# Editing a minibinder against RraB

The target was the ribonuclease E inhibitor RraB from Agrobacterium vitis: MPSLFSAVGNKTIEERTAMAEDYHARLEENAWVLADMKANGVDLSKERIIDFAHVFNNKAAAQSFVDAVVARGLVAEFDLKDSGEYDVIVSLRLKPNLNEITVHESDLGKLARSFHGHADGWGFINDDNVGSH

The starting design was an 81-residue minibinder: MKIIYKRLKKVAKKNKNKKFAVLYFPKNKEAEKLIKLLKKYQKKKGFEKITYIYWKRKKNKFWVEFVIDGKDLLEILKELE

Computed backbone of the complex, before any changes:
């Protein structure tokens, strides 16, 4: 078995450390958001249509990202923002679970970065009535 | 029209004659526009409670929660068009 500690590992260690720090930052942020939703009476056990947003500087990049997402069997839509950037929303039907949201946000974010875009948050619409059970 | 605003419009139509709670994760710039309009509308109506909550993080990510009549939300969304 080749050594797990080759010189290539030093280069990838820096990349792995940066990626792990980014993932943990996303996880911490999402944990705070979800805890606050729950504290405000949002039912987190219910499946929701969760939108993951991404931004691209040109239409070709946005279209390439859409094509890649659709090839994975996911639903994506894009629109031109007032800023001239392109917005791509990837929608998934999930329970808003901390680990699932963060994994999808991270994975879609990586895919967006491969087309020179970036992740721009996530959310869903809670339309439960005030005072409903 | 933005995808999220299309969904807000559909929800508003389903609740046109009653108050309902909305939780919405807009992008920073779009969230600021929506919060400004909700505050302006809240001042105008005086009797409607619009509650919103957002968190500002690195990259200015946050979310908005508000309670509003469906017909009032439709009116606000027309101003975003």
């Amino acid at each position: 078995m080749p050594s797990l500690f080759s010189a290539v590992g030093n280069k990838t260690i820096e990349e792995r450390t940066a990626m792990a720090e980014d993932y943990h930052a996303r996880l911490e942020e999402n944990a705070w958001v979800l805890a606050d939703m729950k504290a405000n009476g949002v039912d987190l056990s219910k499946e929701r249509i969760i939108d993951f947003a991404h931004v691209f500087n040109n239409k070709a990049a946005a279209q390439s990202f859409v094509d890649a997402v659709v090839a994975r069997g996911l639903v994506a839509e894009f629109d031109l923002k007032d800023s001239g950037e392109y917005d791509v929303i990837v929608s998934l039907r999930l329970k808003p679970n901390l680990n699932e949201i963060t994994v999808h946000e991270s994975d879609l974010g990586k895919l967006a970065r491969s087309f020179h875009g970036h992740a721009d948050g996530w959310g869903f619409i809670n339309d439960d009535n005030v005072g409903s059970h | 029209m933005k995808i999220i605003y299309k969904r807000l419009k559909k929800v508003a139509k389903k609740n046109k004659n009653k108050k309902f709670a909305v939780l919405y994760f807009p992008k920073n710039k779009e969230a600021e526009k929506l919060i400004k309009l909700l505050k302006k509308y809240q001042k105008k109506k005086g009797f409607e409670k619009i509650t919103y909550i957002y968190w500002k993080r690195k990259k200015n990510k946050f979310w908005v929660e508000f309670v509003i009549d469906g017909k009032d939300l439709l009116e606000i969304l027309k101003e975003l068009e």

The target site considered here spanned a helical face, including E29, W32, V33 and D36, and strands carrying D51, E77, I89 and the stretch from D120 to N126. It mixed acidic side chains with nonpolar ones. All structures and binding outcomes below were computed, not measured.

Each variant was made from the best design so far, and edits always refer to binder residues. The starting design had no reliably modelled position on the target.

## R7Q/A21E

Binder R7 lay in the first helix and A21 in the first strand, neither with assignable contacts. R7Q/A21E was predicted to be a poorer binder than the starting design. Its placement was also uncertain, so no contact could explain the result.

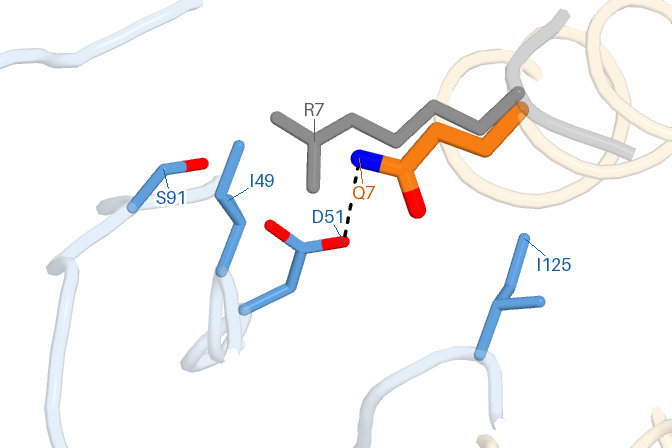
R7Q near target D51, S91 and I125, with the old side chain gray, the new one orange and target residues blue. In every panel, a dashed line is a polar contact in that particular model; some don't hold up in repeat predictions, and the text doesn't count them.

## K2R/R7I

This variant kept a positive charge at loop position 2 and made helix position 7 nonpolar. In a word, the prediction was worse. Neither design settled convincingly on the target, leaving the cause unknown.

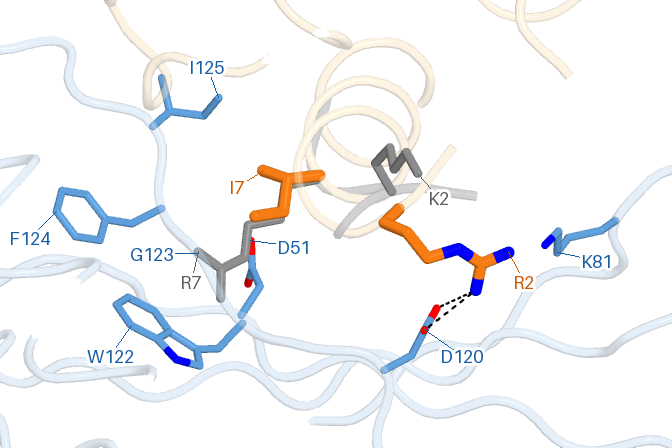
K2R/R7I near target D51, D120 and W122, with the old binder laid onto the new pose.

## R7K/K18R

These edits exchanged basic side chains in the first helix and the following loop, where no partners were known. After R7K/K18R, the binder was predicted to bind more loosely. The charge was unchanged, and there was still no dependable complex to interpret.

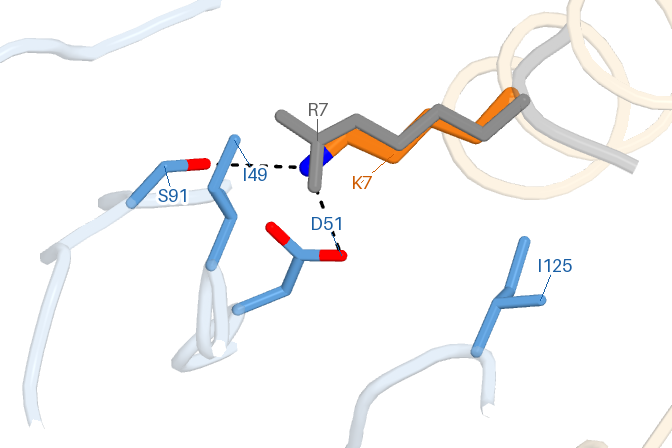
R7K near target I49, D51, S91 and I125.

## R7N/F25L

Binder R7 became short and neutral, while F25 in the first strand lost its aromatic ring. Of the two designs, the better predicted binder was the starting one. The variant's contacts could not be assigned.

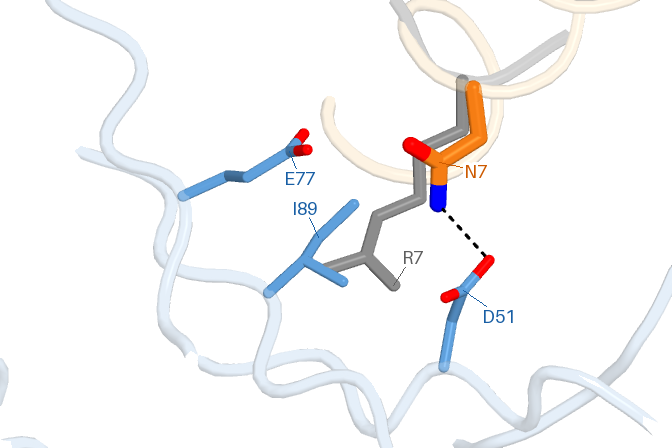
R7N near target D51, E77 and I89, with the old binder laid onto the new pose.

## V11A/F25D/R57Q

These edits shortened helix residue V11, made F25 acidic and neutralized R57 in the second strand. Together they hurt predicted binding. Losing net positive charge might be unhelpful against an acidic target, but no trustworthy structure supported that inference.

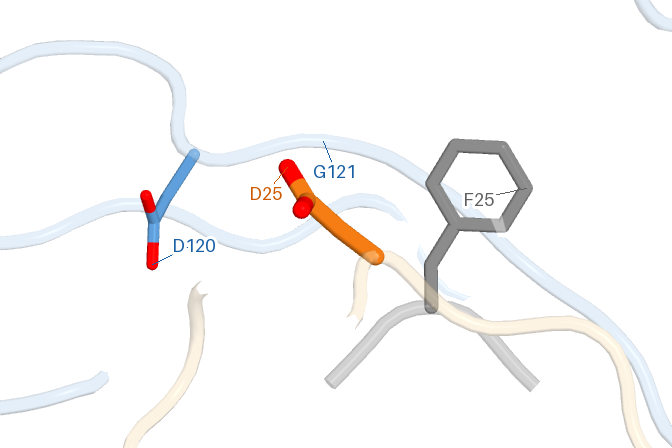
F25D near target D120 and G121, with the old binder laid onto the new pose.

## F25L/E65G

Here leucine replaced F25, and glycine replaced E65 in the third strand. With these edits, binding was expected to be compromised. Glycine often destabilizes strands, although the unresolved placement left the actual cause open.

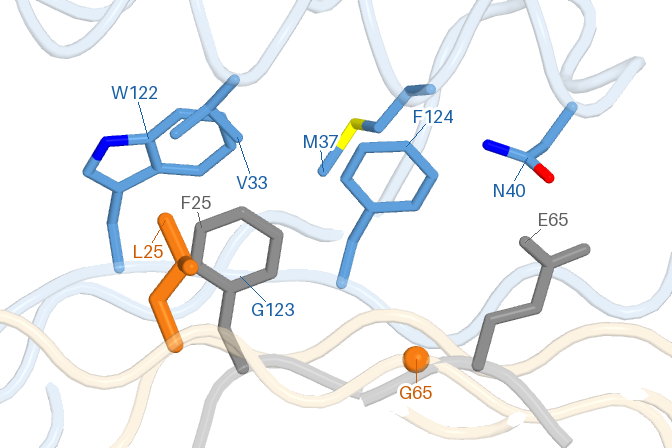
F25L/E65G near target V33, M37, N40 and W122.

## R7K/K58R

Binder R7 and second-strand K58, both without known partners, swapped side chains. R7K/K58R was predicted to be a better binder than the starting design, and it became the best design so far.

An interface could now be read. Binder K7 lay against target D51 and formed a salt bridge with it, while R58 packed against target W32. Lysine complements a carboxylate, and arginine's flat, charged end can suit an aromatic ring. R7K had also appeared in the poorer R7K/K18R variant, so it did not guarantee a gain, and K58R was never tested alone.

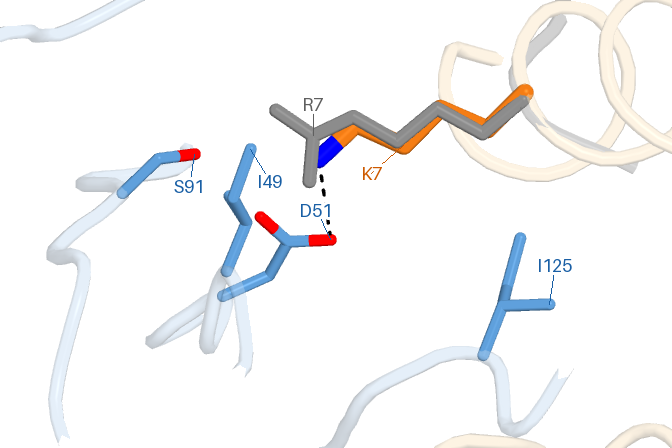
R7K near target I49, D51, S91 and I125.

## N15L/K61M

Binder loop residue N15 only grazed target N129. K61, in the third strand, lay against target E29 and formed a salt bridge with E105, despite the nearby positive R26. The one-word prediction for N15L/K61M was worse. The variant had no reliable placement, possibly because methionine could not replace lysine's charge pairing.

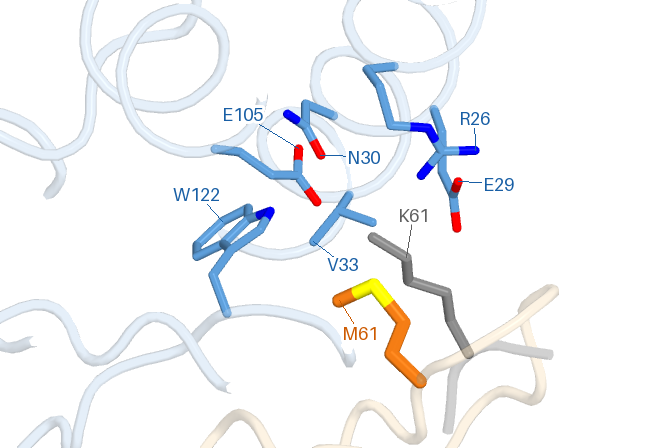
K61M near target R26, E29 and E105.

## V22E/K27I

Binder V22, in the first strand, brushed target I125 and N126, and loop residue K27 formed a salt bridge with target D120. After V22E/K27I, binding was expected to be looser. The modelled position became uncertain. Removing a partner for D120 while adding an acid plausibly reduced charge complementarity.

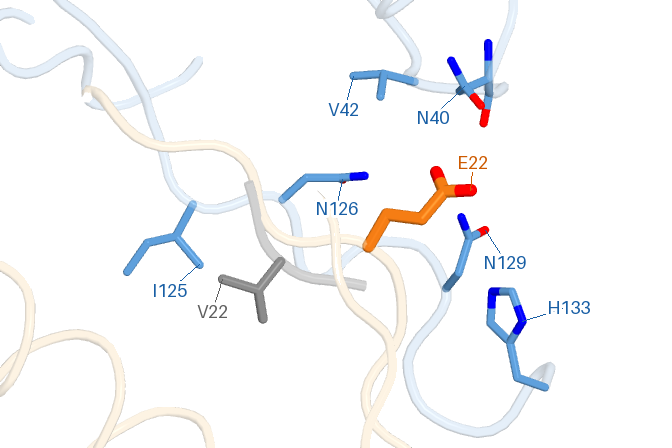
V22E near target I125, N126 and N129.

## I3E/I4L/F25W

In the binder's first helix, I3 packed against target E77, F78, D79 and I89, while I4 made no consistent contact. Binder F25 rested on target W122. The prediction favored the best design so far over this variant, which lacked a dependable pose. Glutamate at position 3 may have been repelled by the nearby acids, though the bulkier tryptophan could also have mattered.

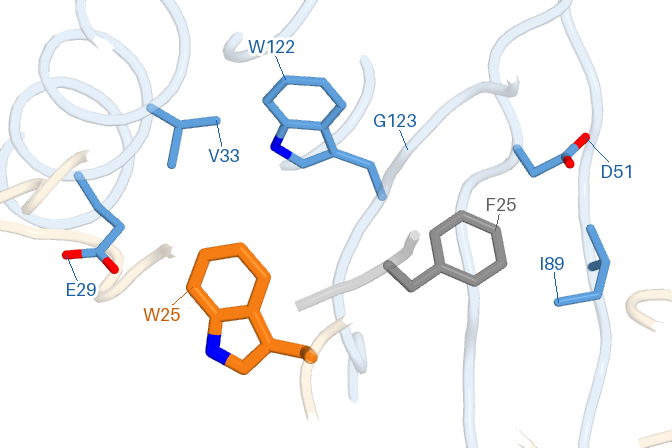
F25W near target E29, V33 and W122, with the variant laid onto the earlier design's pose.

## L8N/V22G/K59N

Binder helix residue L8 packed against target I125. V22 lightly touched target I125 and N126, and loop residue K59 skimmed target E29. These edits hurt predicted binding severely, and no convincing complex remained. A polar residue facing I125 and a flexible glycine within a strand were both plausible liabilities.

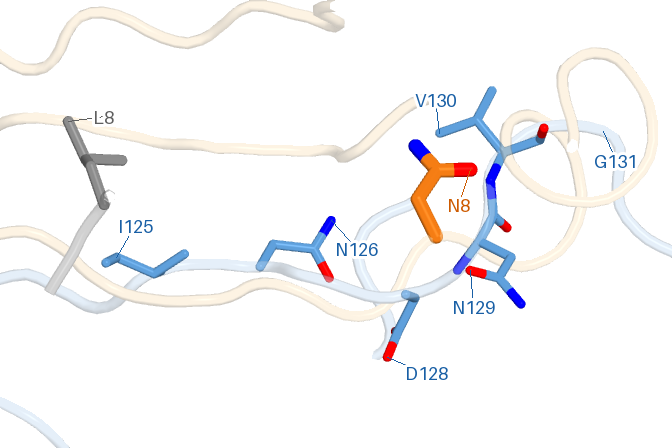
L8N near target I125, N126 and V130, with the variant laid onto the earlier design's pose.

## F25N/V67M

Binder F25 contacted target W122, and V67 in the third strand contacted target V130. With F25N/V67M, binding was expected to be impaired. The variant could not be placed reliably. Every variant replacing F25, whether with L, D, W or N, fared worse, suggesting a preference for phenylalanine, but each carried other edits too.

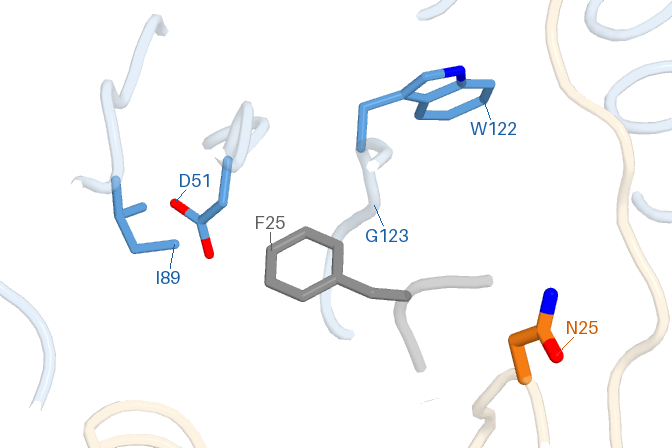
F25N near target W122 and G123, with the variant laid onto the earlier design's pose.

## I3L/A21E/P26V

Binder I3 sat against target E77, F78, D79 and I89. In the first strand, A21 only brushed target N126, D127 and V130, and P26 grazed target D120. I3L/A21E/P26V was predicted to be a far better binder than its parent, and it became the best design so far.

The pose shifted. Binder L3 packed against target E77, F78, D87 and I89, with a backbone hydrogen bond to D87. Binder E21 paired backbones with target N126 and also hydrogen-bonded to N126 and H133, while V26 rested on target G121. Binder L23 gave up packing on target N126 but paired backbones with F124. Binder K6 and K7 gained salt bridges to target D79 and E77, respectively.

The backbone bonds suggested that the binder's first strand now extended the target's sheet. Valine suits a strand better than proline, which lacks a backbone NH, so P26V may have helped. No edit was isolated, however, and A21E had earlier been part of a poorer variant.

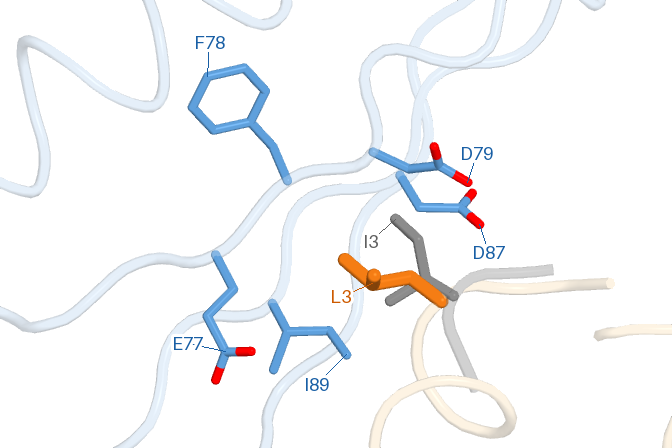
I3L near target E77, F78, D87 and I89, with the old binder laid onto the new pose.

## L23N/Y54F

Binder L23 packed against target M37, V42 and F124. Y54, in the second strand, lay against target D36 and N40 and hydrogen-bonded to D36. In a word, the predicted result was worse.

Binder N23 kept the same neighbors and backbone pairing, but put a polar amide in nonpolar surroundings. F54, lacking the hydroxyl, lost the hydrogen bond and only brushed target N40. Binder W63 also lost its contact with target W32 and its bond to D36. Either edit could have been costly.

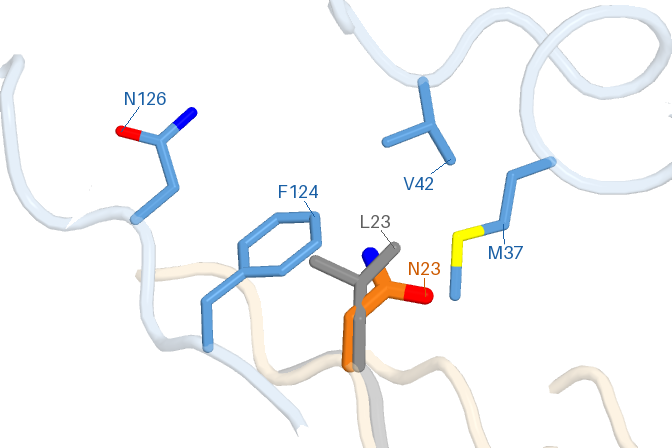
L23N near target M37, V42, F124 and N126.

## L3I/R58K

These edits restored two starting residues. Binder L3 occupied the patch around target F78 and I89, and R58 lay against target E29 and W32. After L3I/R58K, the binder was predicted to bind far more loosely.

Both replacements kept their packing partners, but I3 lacked the backbone hydrogen bond to target D87, and binder K7 lost its hydrogen bond to target S91. Isoleucine branches closer to the backbone and may have seated the helix differently. These modest changes did not fully explain so large a drop.

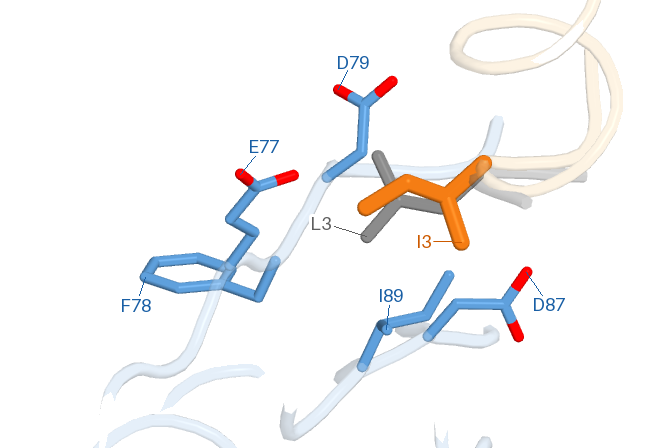
L3I near target E77, F78, D87 and I89.

## F20M/K61E

Binder F20, in the first strand, packed against target I125 and D127, while K61 formed salt bridges with target E29 and E105. Of the two designs, the best so far was predicted to bind much better.

Binder M20 only skimmed target I125 and N126, and E61 made no lasting contact. Binder L23, F25 and V26 lost packing against target V42, V33 and G121, respectively. Reversing the charge beside target acids was a likely cause, consistent with the earlier K61M variant, although losing the aromatic ring may have contributed.

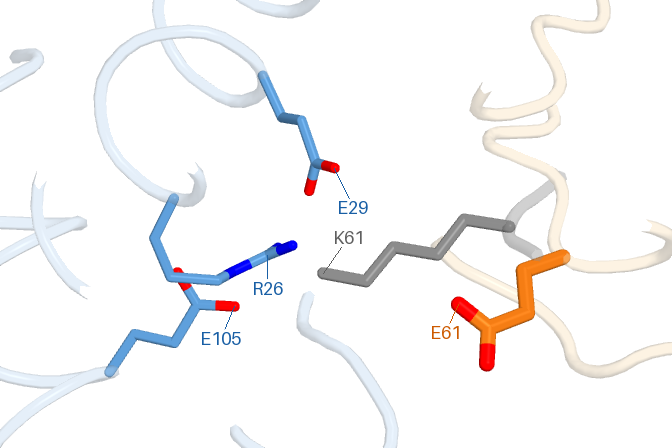
K61E near target R26, E29 and E105.

## F62I/W63F

In the binder's third strand, F62 had no steady partner, whereas W63 covered target W32, V33, D36 and M37 and hydrogen-bonded to D36. F62I/W63F neither clearly helped nor hurt predicted binding, and it was not carried forward.

Binder I62 stayed out of contact, and F63 kept the packing without the hydrogen bond. Aromatic coverage therefore seemed more important here than that bond.

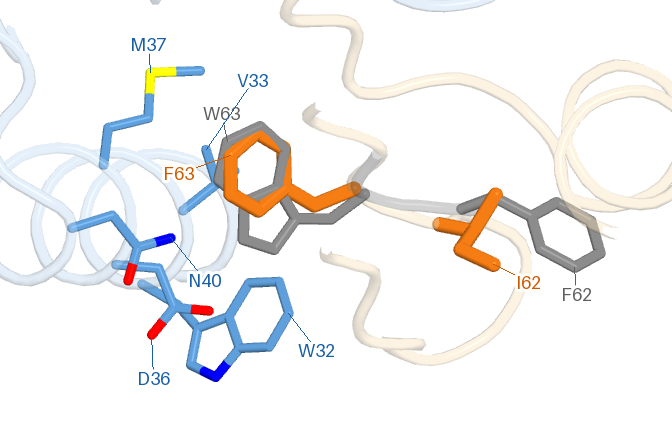
F62I/W63F near target W32, V33, D36 and M37.

## L23N/K45G/Y54F

This variant revisited binder L23, beside target M37, V42 and F124, and Y54, bonded to target D36. It also changed K45, a loop residue without steady contacts. With these edits, binding was expected to weaken.

Binder G45 made no stable contact, N23 kept its neighbors, and F54 again lost the bond to target D36. Binder K7, R58 and W63 lost contacts with target S91, E29 and W32, respectively. The repeated result pointed toward the shared L23N/Y54F pair without separating its members.

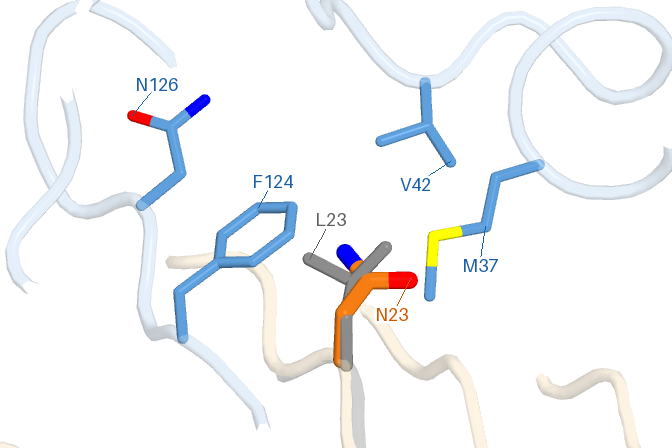
L23N near target M37, V42, F124 and N126.

## L3Y/E21L/K56R

Binder L3 packed against target E77, F78, D87 and I89, and E21 hydrogen-bonded to target N126 and H133. K56, in the second strand, lay on target W32 and formed a salt bridge with D36. L3Y/E21L/K56R was predicted to be a far poorer binder than the best design so far.

Binder Y3 no longer packed against target E77 or F78, and K7 lost its bridge to E77. L21 retained backbone pairing but could not make side-chain hydrogen bonds, and R56 lost the bridge to target D36. These losses probably added up.

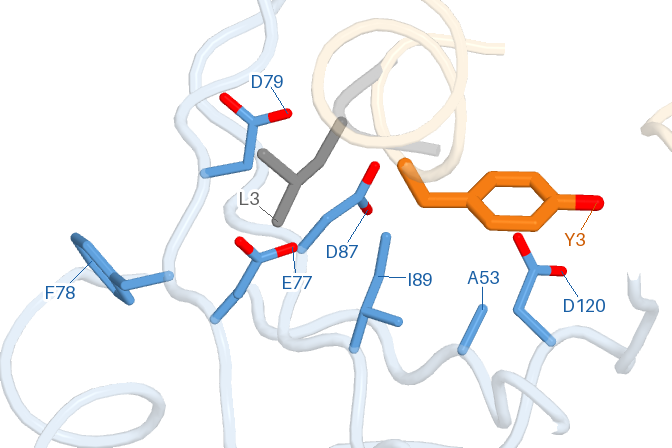
L3Y near target E77, F78, D87 and I89.

## The final design

The best design overall combined R7K/K58R with I3L/A21E/P26V: MKLIYKKLKKVAKKNKNKKFEVLYFVKNKEAEKLIKLLKKYQKKKGFEKITYIYWKRRKNKFWVEFVIDGKDLLEILKELE

It was predicted to bind far better than the starting design, with a confidently modelled interface.

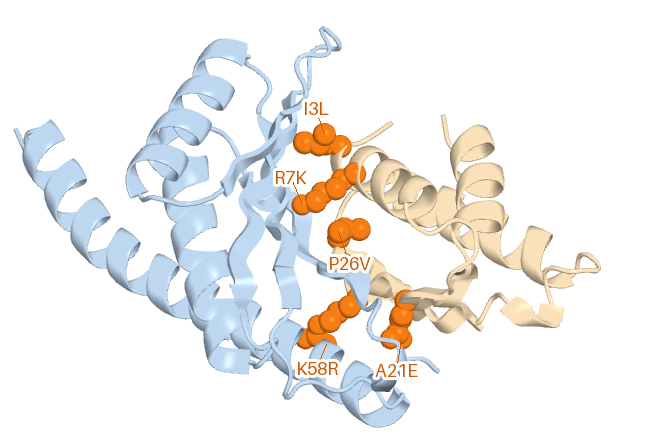
The final complex, with the target pale blue, the binder pale orange and side chains that differ from the start shown as orange spheres.

## What the predictions favor for RraB

The predictions favored a binder strand running along target D120 to N126, with backbone pairing through binder positions 21, 23, 25 and 27. The preferred strand had phenylalanine at 20 and 25, a hydrogen-bonding glutamate at 21, leucine at 23 against target M37, V42 and F124, and valine at 26. In the binder's first helix, leucine suited position 3 beside target F78 and I89, and nonpolar L8 and V11 covered target I125.

Positive side chains complemented the target's acids: binder K2 met E85, D87 and D120, K6 met D79, K7 met D51 and E77, K56 met D36, and K61 met E29 and E105. On the target's helical face, the predictions favored binder Y54 bonded to D36, R58 against W32, and an aromatic residue, tryptophan or phenylalanine, at 63.

They argued against removing or reversing those positive charges, placing polar side chains on nonpolar patches, and putting glycine or proline in the pairing strand. Even conservative swaps deserved caution at binder positions 3, 56 and 58. Because every variant combined edits, these preferences remain inferences about individual positions.